# Shaping a nanobody against a sigma-70 subunit

The target was an RNA polymerase sigma-70 subunit from Ruminococcus, possibly just one domain of it. Sigma factors direct bacterial RNA polymerase to promoters. The binding site was a largely helical surface that brought together both ends of the chain and a stretch from its middle.

Target sequence: MTETELTTRHWLNRAFYADKKAKALEMLVRQCRERAEGLSRCSEGNDKGRSDGAENGTENALMKLAEMERKADAQRVEAVNVLAEIQTIISGLHDDDLEAVLIHRYILFHTIEQTAEIMNYHPNTVKSKVKKAIQKLCTEMS

Starting nanobody, 113 residues: QVQLQESGGGLVQAGGSLRLSCAASGNIRSLKFMGWYRQAPGKEREFVAAIFGSGNTAYADSVKGRFTISRDNAKNTVYLQMNSLKPEDTAVYYCASVYRGYWGQGTQVTVSS

Folding the sequences together gives this model.
């Protein structure tokens, strides 16, 4: 496997890592929201003799939630943009079969075995088509 | 090394046209995959169009039918013809060889309604 083929495979994998990061940030947003909602309930239940720490904690949690939501939204947009970019570039191969194989592997994140099952190919055929598609794309991009 | 310099940006009314240019210093023949990207204020950078070594082109859905990417190898220049411009096309436009890691400084396009 050539250095340029490795670089092309890494370039294609950008969608996978952008998607994983977006999903991880979405999980953190849910955790931050649960914390902020829990603190808000405590503050609403407080008597008139409230503690300054409780009000500061609720405000801090809401500010952290807003920041995390902004980061998660930005990453989700980034992931969508990377996926759209890679899908559009793959369409530039002008070979429907090779394009479909790359979409399964790098856009839909299917394994070789899943791709083979869906496309009615032997797994070794999928591996060969992936290699051929990467070589063709590498030629177009180098 | 390769240096990329964008030009042709400016202020234009909706429905108007602009042509962006990207001049490359160095051997543009080794830069087979060239593209245009854009970044609006407060948004992430997004793909606009690409031209391959074969001459094949690819476009983001938001610009298909309105934008055309082309290359003039004699001038080592890549172009983006932008027609039927909309306010949502307002952004800094970057010429790039993303695969090779080369980026221009960007040129501002502002589309007023």
């Amino acid at each position: 496997m050539t250095e340029t083929e490795l670089t092309t495979r890494h370039w294609l994998n950008r969608a996978f890592y952008a998607d994983k990061k977006a999903k991880a940030l979405e999980m953190l947003v849910r955790q931050c929201r649960e914390r902020a909602e829990g603190l808000s309930r405590c503050s609403e239940g407080n008597d008139k003799g409230r503690s300054d720490g409780a009000e500061n904690g609720t405000e801090n949690a809401l500010m952290k939630l807003a920041e995390m939501e902004r980061k998660a939204d930005a990453q989700r947009v980034e992931a969508v943009n990377v996926l759209a970019e890679i899908q559009t570039i793959i369409s530039g191969l002008h070979d429907d079969d090779l394009e479909a194989v790359l979409i399964h592997r790098y856009i839909l994140f299917h394994t070789i075995e899943q791709t083979a099952e869906i496309m009615n190919y032997h797994p070794n055929t999928v591996k060969s088509k992936v290699k051929k598609a990467i070589q063709k794309l590498c030629t177009e991009m180098s | 090394q390769v240096q990329l310099q964008e030009s042709g940006g400016g202020l234009v009314q909706a429905g108007g046209s602009l042509r962006l240019s990207c001049a490359a210093s160095g051997n543009i023949r080794s830069l087979k995959f060239m593209g245009w990207y854009r970044q609006a204020p407060g948004k992430e950078r997004e793909f606009v169009a690409a031209i391959f070594g074969s001459g094949n082109t690819a476009y983001a859905d938001s610009v298909k039918g309105r934008f055309t990417i082309s290359r003039d190898n004699a001038k080592n220049t890549v172009y983006l013809q932008m027609n039927s411009l909309k306010p949502e096309d307002t952004a800094v436009y970057y010429c790039a060889s993303v695969y090779r890691g080369y980026w221009g400084q960007g040129t501002q396009v502002t589309v007023s309604s």

All structures and binding outcomes described here were computed, not measured. Residues are numbered sequentially along each chain, without an antibody numbering scheme. Each round mutated the best design so far, called the reference, and was judged against it.

At the start, the nanobody's framework lay along the target helix bearing E85, T88 and I89. CDR1 and CDR2 met the target's C-terminal residues E140, M141 and S142, while Y99 of CDR3 reached the N-terminal helix around W11.

## CDR1 and CDR2 at the target's C-terminus

In round 1, F33->A/F52->L greatly raised predicted binding. Both phenylalanines, in CDR1 and CDR2 respectively, had leaned on target I89. Their replacements let go of it, but A33 kept target M141 and L52 kept target G92 and E140. Binder A50 now reached I89, and binder K32 hydrogen-bonded to the target backbone at T139 and S142. Removing bulk may have let the loops settle more comfortably, although neither mutation was tested alone. This variant became the reference.

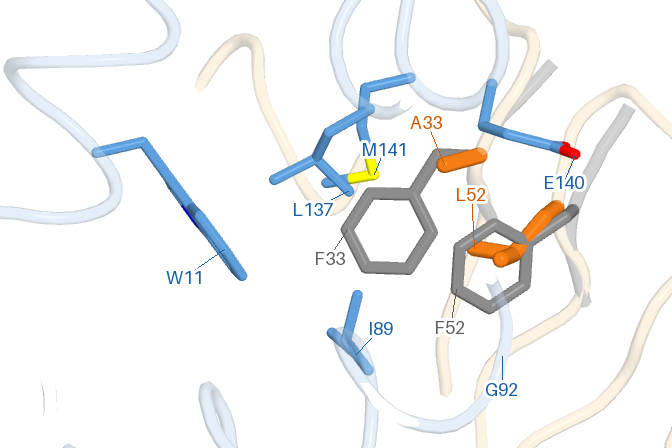
F33->A/F52->L near target I89, G92, E140 and M141, with old side chains gray, new ones orange and target residues blue. These views use one predicted model apiece and draw its polar contacts as dashes; the text counts only contacts that most of the models share.

For the S54->R/V98->M variant of round 2, predicted binding strength shrank. In CDR2, S54 had hydrogen-bonded to target E140 through both backbone and side chain. Arginine only rested against T139 and E140, forming no salt bridge despite its charge. In CDR3, M98 touched target I89 but gave up valine's contacts with W11 and M141. Either loss could have mattered, and the reference stayed.

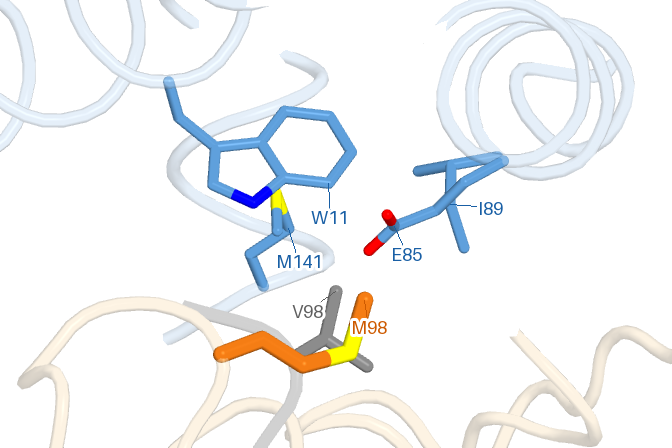
V98->M beside target W11, E85, I89 and M141.

With A33->R/N56->L in round 3, predicted binding weakened sharply, and the nanobody could not be placed reliably. Arginine put a long, charged side chain where alanine had met nonpolar target M141. Leucine removed the CDR2 amide that had bonded to the backbone of target G92. Both were plausible liabilities, but no dependable structure was available to tell them apart.

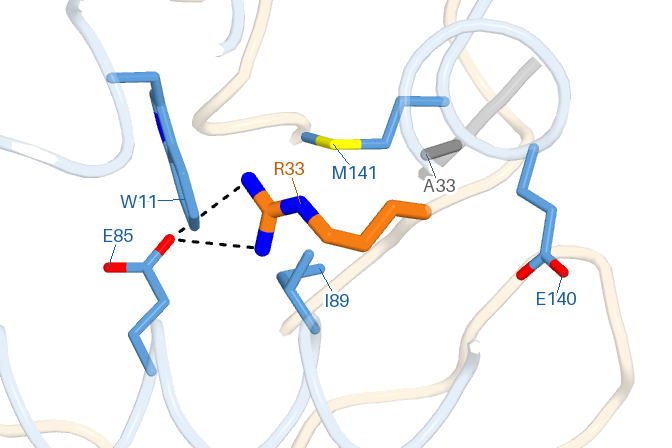
A33->R with target I89, E140 and M141.

In round 4, A33->I/S54->D lowered predicted binding greatly. I33 left target M141 and only grazed I89 and L137, while D54 held no lasting contact. Binder K32 exchanged its bonds to the target backbone for a salt bridge with E140. An aspartate near that glutamate would be expected to repel it, and the branched isoleucine may have crowded the site. The pair was dropped.

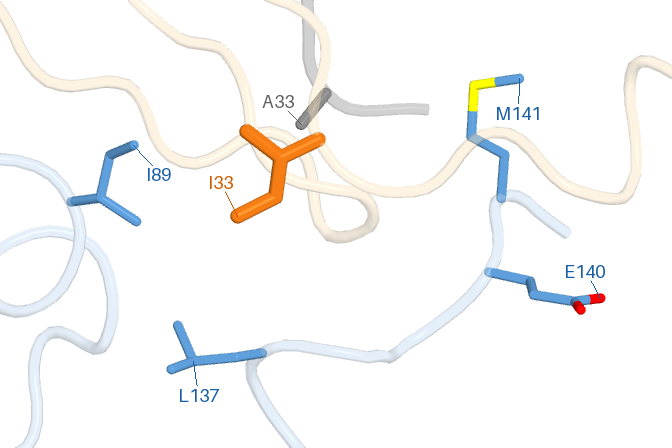
A33->I among target I89, L137, E140 and M141.

## CDR3 and the far end of CDR2

For the V98->P variant of round 5, predicted binding strength persisted. Valine had touched target W11 and M141, and its backbone had hydrogen-bonded to W11. Proline merely brushed target W11 and E85. Those valine contacts therefore seemed dispensable, but with no gain the reference kept V98.

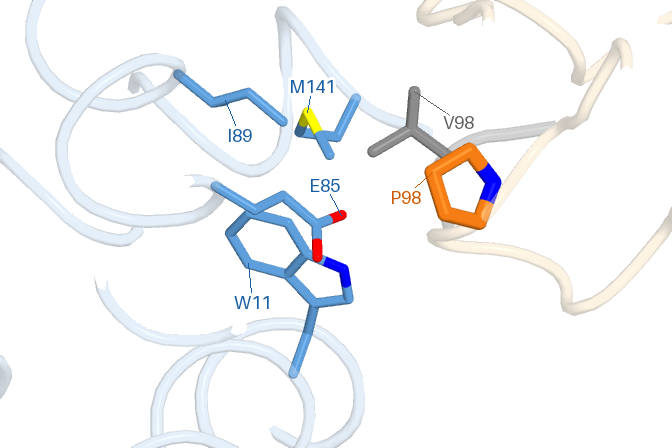
V98->P near target W11, E85, I89 and M141.

With A58->V/Y59->L in round 6, predicted binding improved. In CDR2, A58 had touched only target T88, whereas valine also reached I89. Position 59 skimmed T88 both before and after. Binder N56 gained a hydrogen bond to target H94, although the A50 contact with I89 and the K32 bond to T139 disappeared. Valine's better coverage of a nonpolar patch was a plausible explanation, but a contribution from L59 could not be excluded. Both mutations entered the reference.

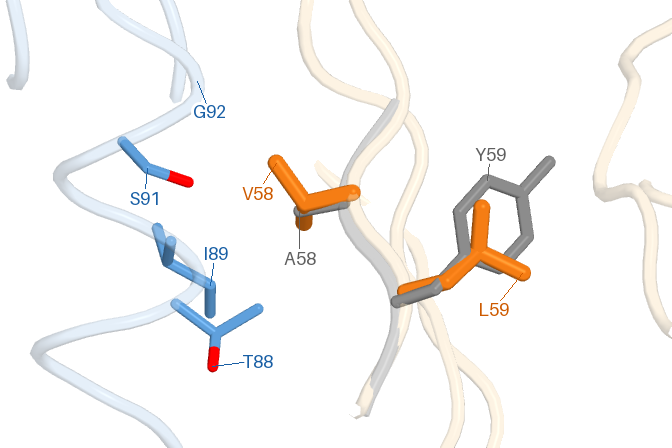
A58->V/Y59->L beside target T88, I89, S91 and G92.

In round 7, N56->I/V98->I lowered predicted binding. I98 reproduced valine's contacts with target W11 and M141. I56 still lay against target G92 and H94, but its hydrocarbon side chain could not make asparagine's hydrogen bonds to them. Position 56 was thus the likelier source of the loss, and neither mutation was kept.

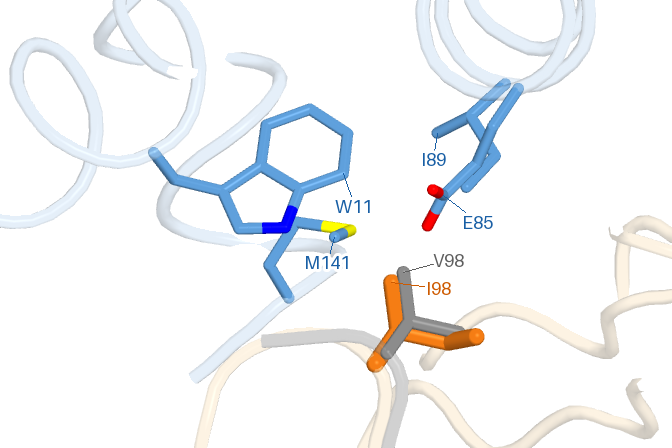
V98->I with target W11, I89 and M141.

## The loops around target E140 and M141

For the K32->T/Y99->L variant of round 8, predicted binding strength shrank greatly. K32 in CDR1 had lain along target M141 and S142, whereas the shorter threonine met C138. L99 touched target W11 and L137, without tyrosine's hydrogen bonds to T4 and T8. The nanobody shifted, pulling A33 off target M141 and L52 off E140. This round alone could not assign the loss to either mutation, and the reference stood.

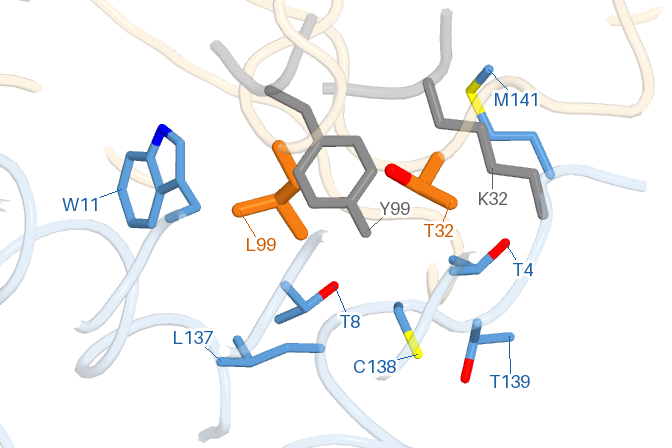
K32->T/Y99->L near target T4, T8, W11, C138 and M141.

With R29->D in round 9, predicted binding held steady. Neither side chain at this CDR1 position made sustained contact with the target, which probably explained why even a charge reversal mattered so little. R29 was retained.

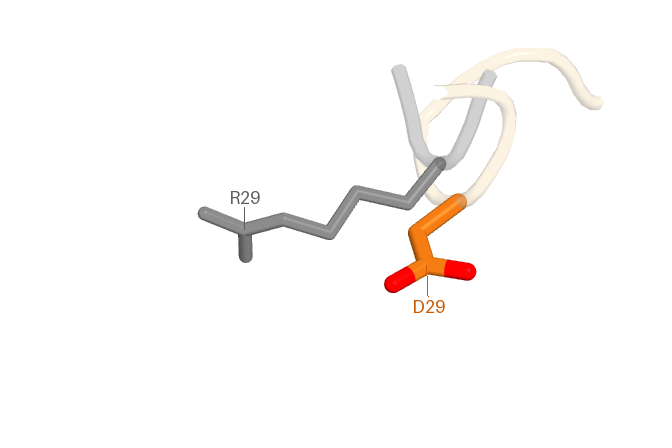
R29->D, with no target residue close enough to be drawn.

In round 10, K32->H/S54->N kept predicted binding steady. The nanobody shifted, and H32 hydrogen-bonded to target T4 and the backbone of C138. N54 lost serine's bonds to target E140 and only grazed T139. Binder A33 left target M141, but M34 and R71 took up contact with it. The new interactions apparently balanced the lost ones, and the reference was unchanged.

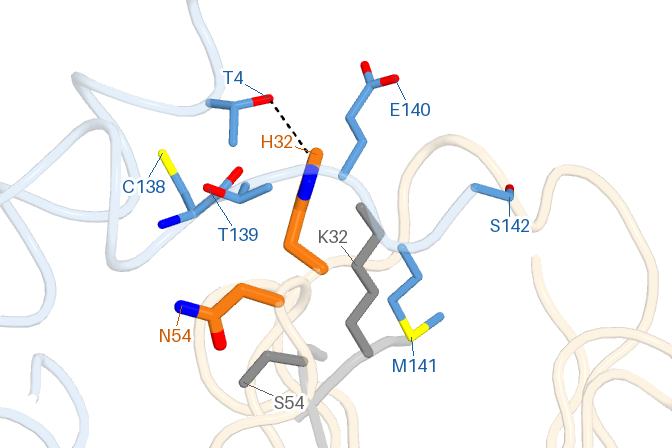
K32->H/S54->N near target T4, C138, T139, E140 and M141.

For the L52->R/V58->A variant of round 11, predicted binding strength fell steeply, and no trustworthy arrangement emerged. L52 had fitted against target G92 and E140, and V58 against T88 and I89. Since earlier designs had docked with A58, suspicion fell mainly on arginine, perhaps too long and polar for leucine's place. The variant was set aside.

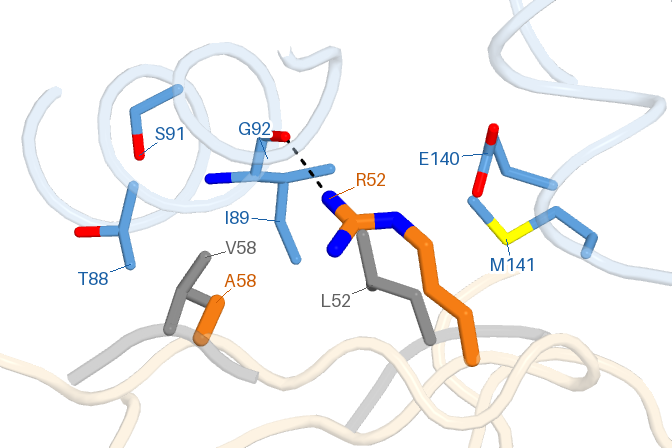
L52->R/V58->A with target T88, I89, G92 and E140.

With L52->V/Y99->H in round 12, predicted binding weakened greatly. The shorter V52 kept target E140 but no longer reached G92, and binder N56 lost its bond to that glycine's backbone. H99 retained only W11 and M141 among tyrosine's target partners, and the nanobody shifted. Position 52 may have needed leucine's reach, although histidine could have shared the responsibility. Neither was kept.

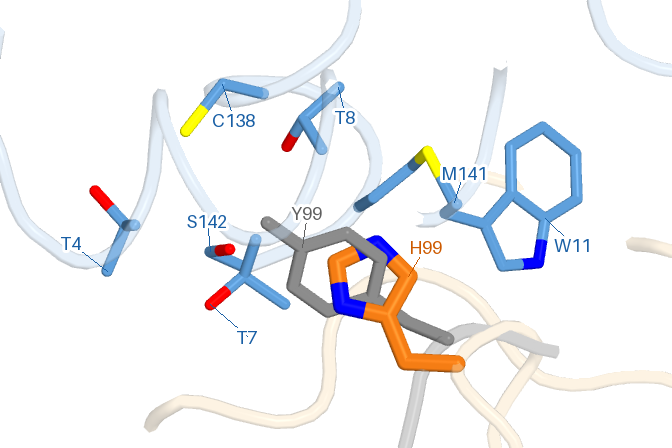
Y99->H near target T4, T8, W11 and M141.

## CDR3 against the N-terminal helix

In round 13, Y99->L alone raised predicted binding. Leucine gave up the hydrogen bonds to target T4 and T8 but stayed against T7, W11 and M141. Around it, binder A33 formed a backbone-to-backbone hydrogen bond with target M141, V98 reached target I89, and R100 made a salt bridge with target E3. The smaller side chain seemed to let its neighbours engage better, and this variant became the reference. It differed from the round 8 variant only at position 32, which identified K32->T as the cause of that earlier predicted loss.

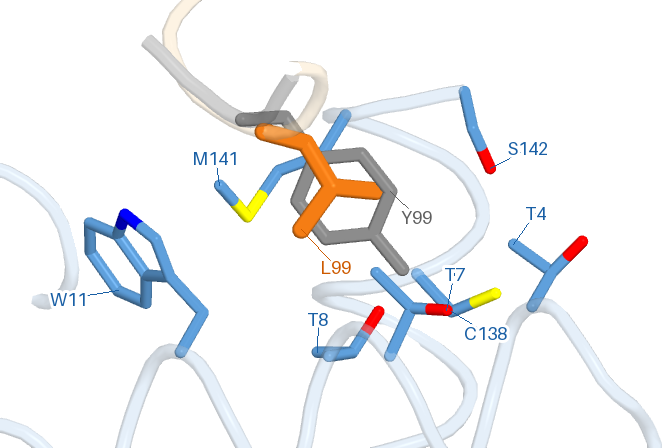
Y99->L beside target T7, T8, W11 and M141.

For the S54->K/L99->Y variant of round 14, predicted binding strength shrank greatly. The restored tyrosine regained its bond to target T8, but the salt bridge from binder R100 to target E3 vanished. K54 kept the backbone bond to target E140 while losing the one from serine's hydroxyl. The fall was larger than the preceding gain, suggesting that lysine added a cost of its own. The reference kept S54 and L99.

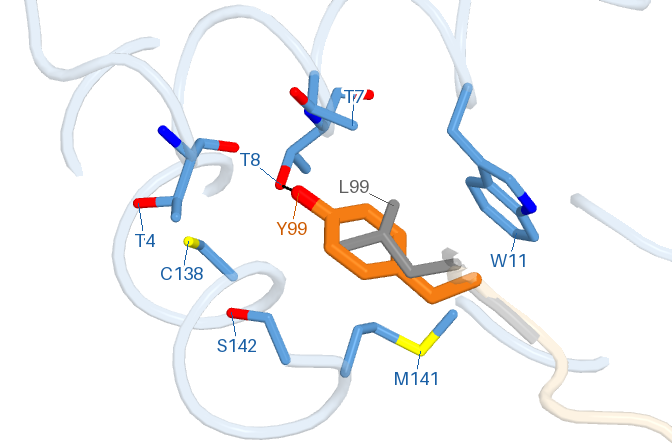
L99->Y with target T7, T8, W11, M141 and S142.

With R100->Y in round 15, predicted binding held steady. This CDR3 position traded its salt bridge with target E3 for contact with S142, which binder L99 also reached. The backbone bond between binder A33 and target M141 was lost. The salt bridge thus appeared replaceable, though R100 stayed in the reference.

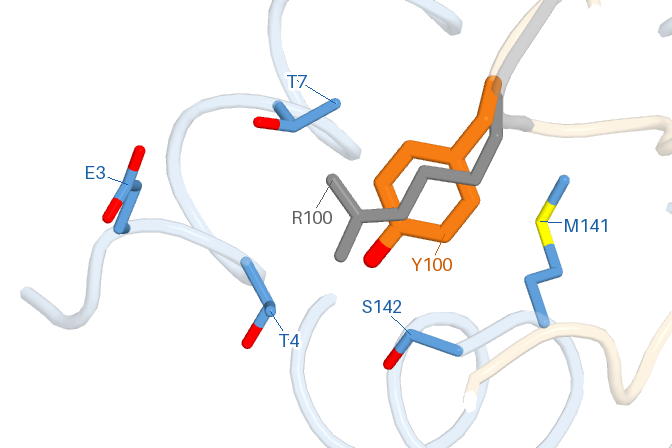
R100->Y near target E3, M141 and S142.

## The three loops along the C-terminal segment

In round 16, A33->Y/L52->T lowered predicted binding greatly. The nanobody adopted a different placement, leaving the contacts these positions had made with target M141, G92 and E140. Y33 lay against target L62, L65 and A66 and bonded to E69, while T52 bonded to target E59. Renewed bulk at position 33, a shorter polar residue at 52, or both may have spoiled the original fit. The pair was rejected.

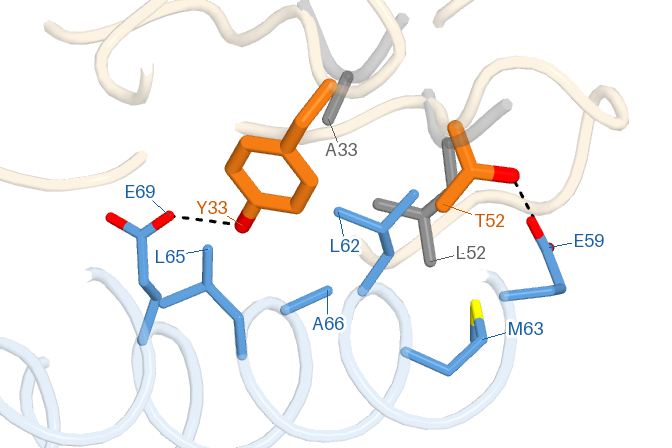
A33->Y/L52->T near target E59, L62, L65, A66 and E69, with the old binder laid onto the new pose.

For the K32->L/N56->S variant of round 17, predicted binding strength dropped sharply, and the model settled on no reliable complex. Leucine lacked the amine of K32, which had bonded to the backbone of target S142. Serine was probably too short to bridge target G92 and H94 as N56 had. The two effects could not be separated, and the reference remained.

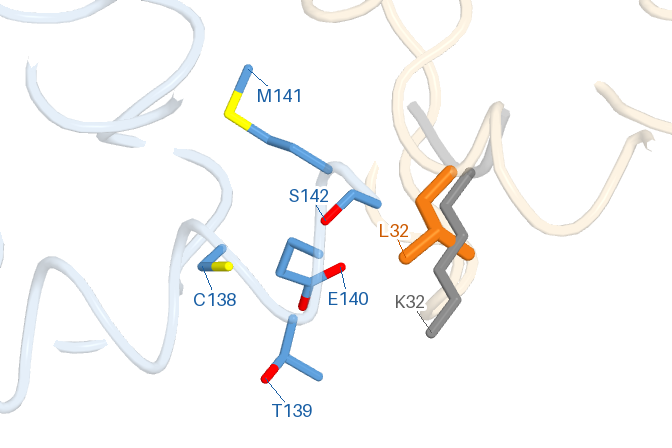
K32->L near target M141 and S142, with the variant laid onto the earlier design's pose.

With S54->T/L99->G in round 18, predicted binding held steady. Threonine preserved a hydroxyl and serine's hydrogen bonds to target E140. G99 only skimmed target T7, W11 and M141, and binder V98 lost W11. New bonds may have compensated: the backbones of binder K32 and A33 paired with those of target M141 and E140, and R100 bonded to target T8. The reference was not replaced.

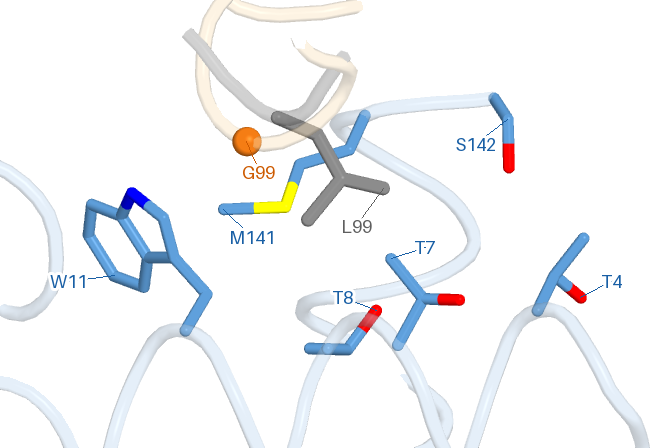
L99->G beside target T7, T8, W11 and M141.

## The interface as a whole

The best design was that of round 13, carrying F33->A/F52->L/A58->V/Y59->L/Y99->L. Its interface was modelled with confidence, and its predicted binding far exceeded that of the starting nanobody.

Final sequence: QVQLQESGGGLVQAGGSLRLSCAASGNIRSLKAMGWYRQAPGKEREFVAAILGSGNTVLADSVKGRFTISRDNAKNTVYLQMNSLKPEDTAVYYCASVLRGYWGQGTQVTVSS

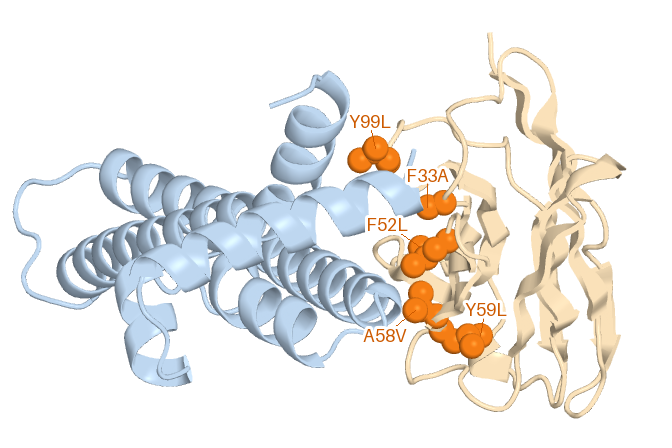
The whole final complex, with the target pale blue, the binder pale orange and side chains that differ from the start shown as orange spheres.

The predictions favored a close fit around target E140 and M141. That meant a small residue at binder position 33, leucine at 52, and a short hydroxyl side chain at 54. Lysine suited position 32, with histidine tolerated alongside N54 in a shifted arrangement. Asparagine at 56 supplied hydrogen bonds to target G92 and H94.

On the middle helix, the favored design covered target T88 and I89 with nonpolar V58 and framework F47, while framework Y37 bonded to target E85. These two framework residues were never varied. Against target W11, leucine was preferred to tyrosine at binder position 99, whereas positions 98 and 100 allowed some substitution, as did the noncontacting position 29.

The predictions argued against threonine at binder position 32 and, less firmly because the mutations came in pairs, against bulk at 33, charge at 54, charged or shorter residues at 52, and replacing N56. Overall, they favored modest nonpolar side chains on the target's hydrophobic patches, with well-placed hydrogen bonds at their edges.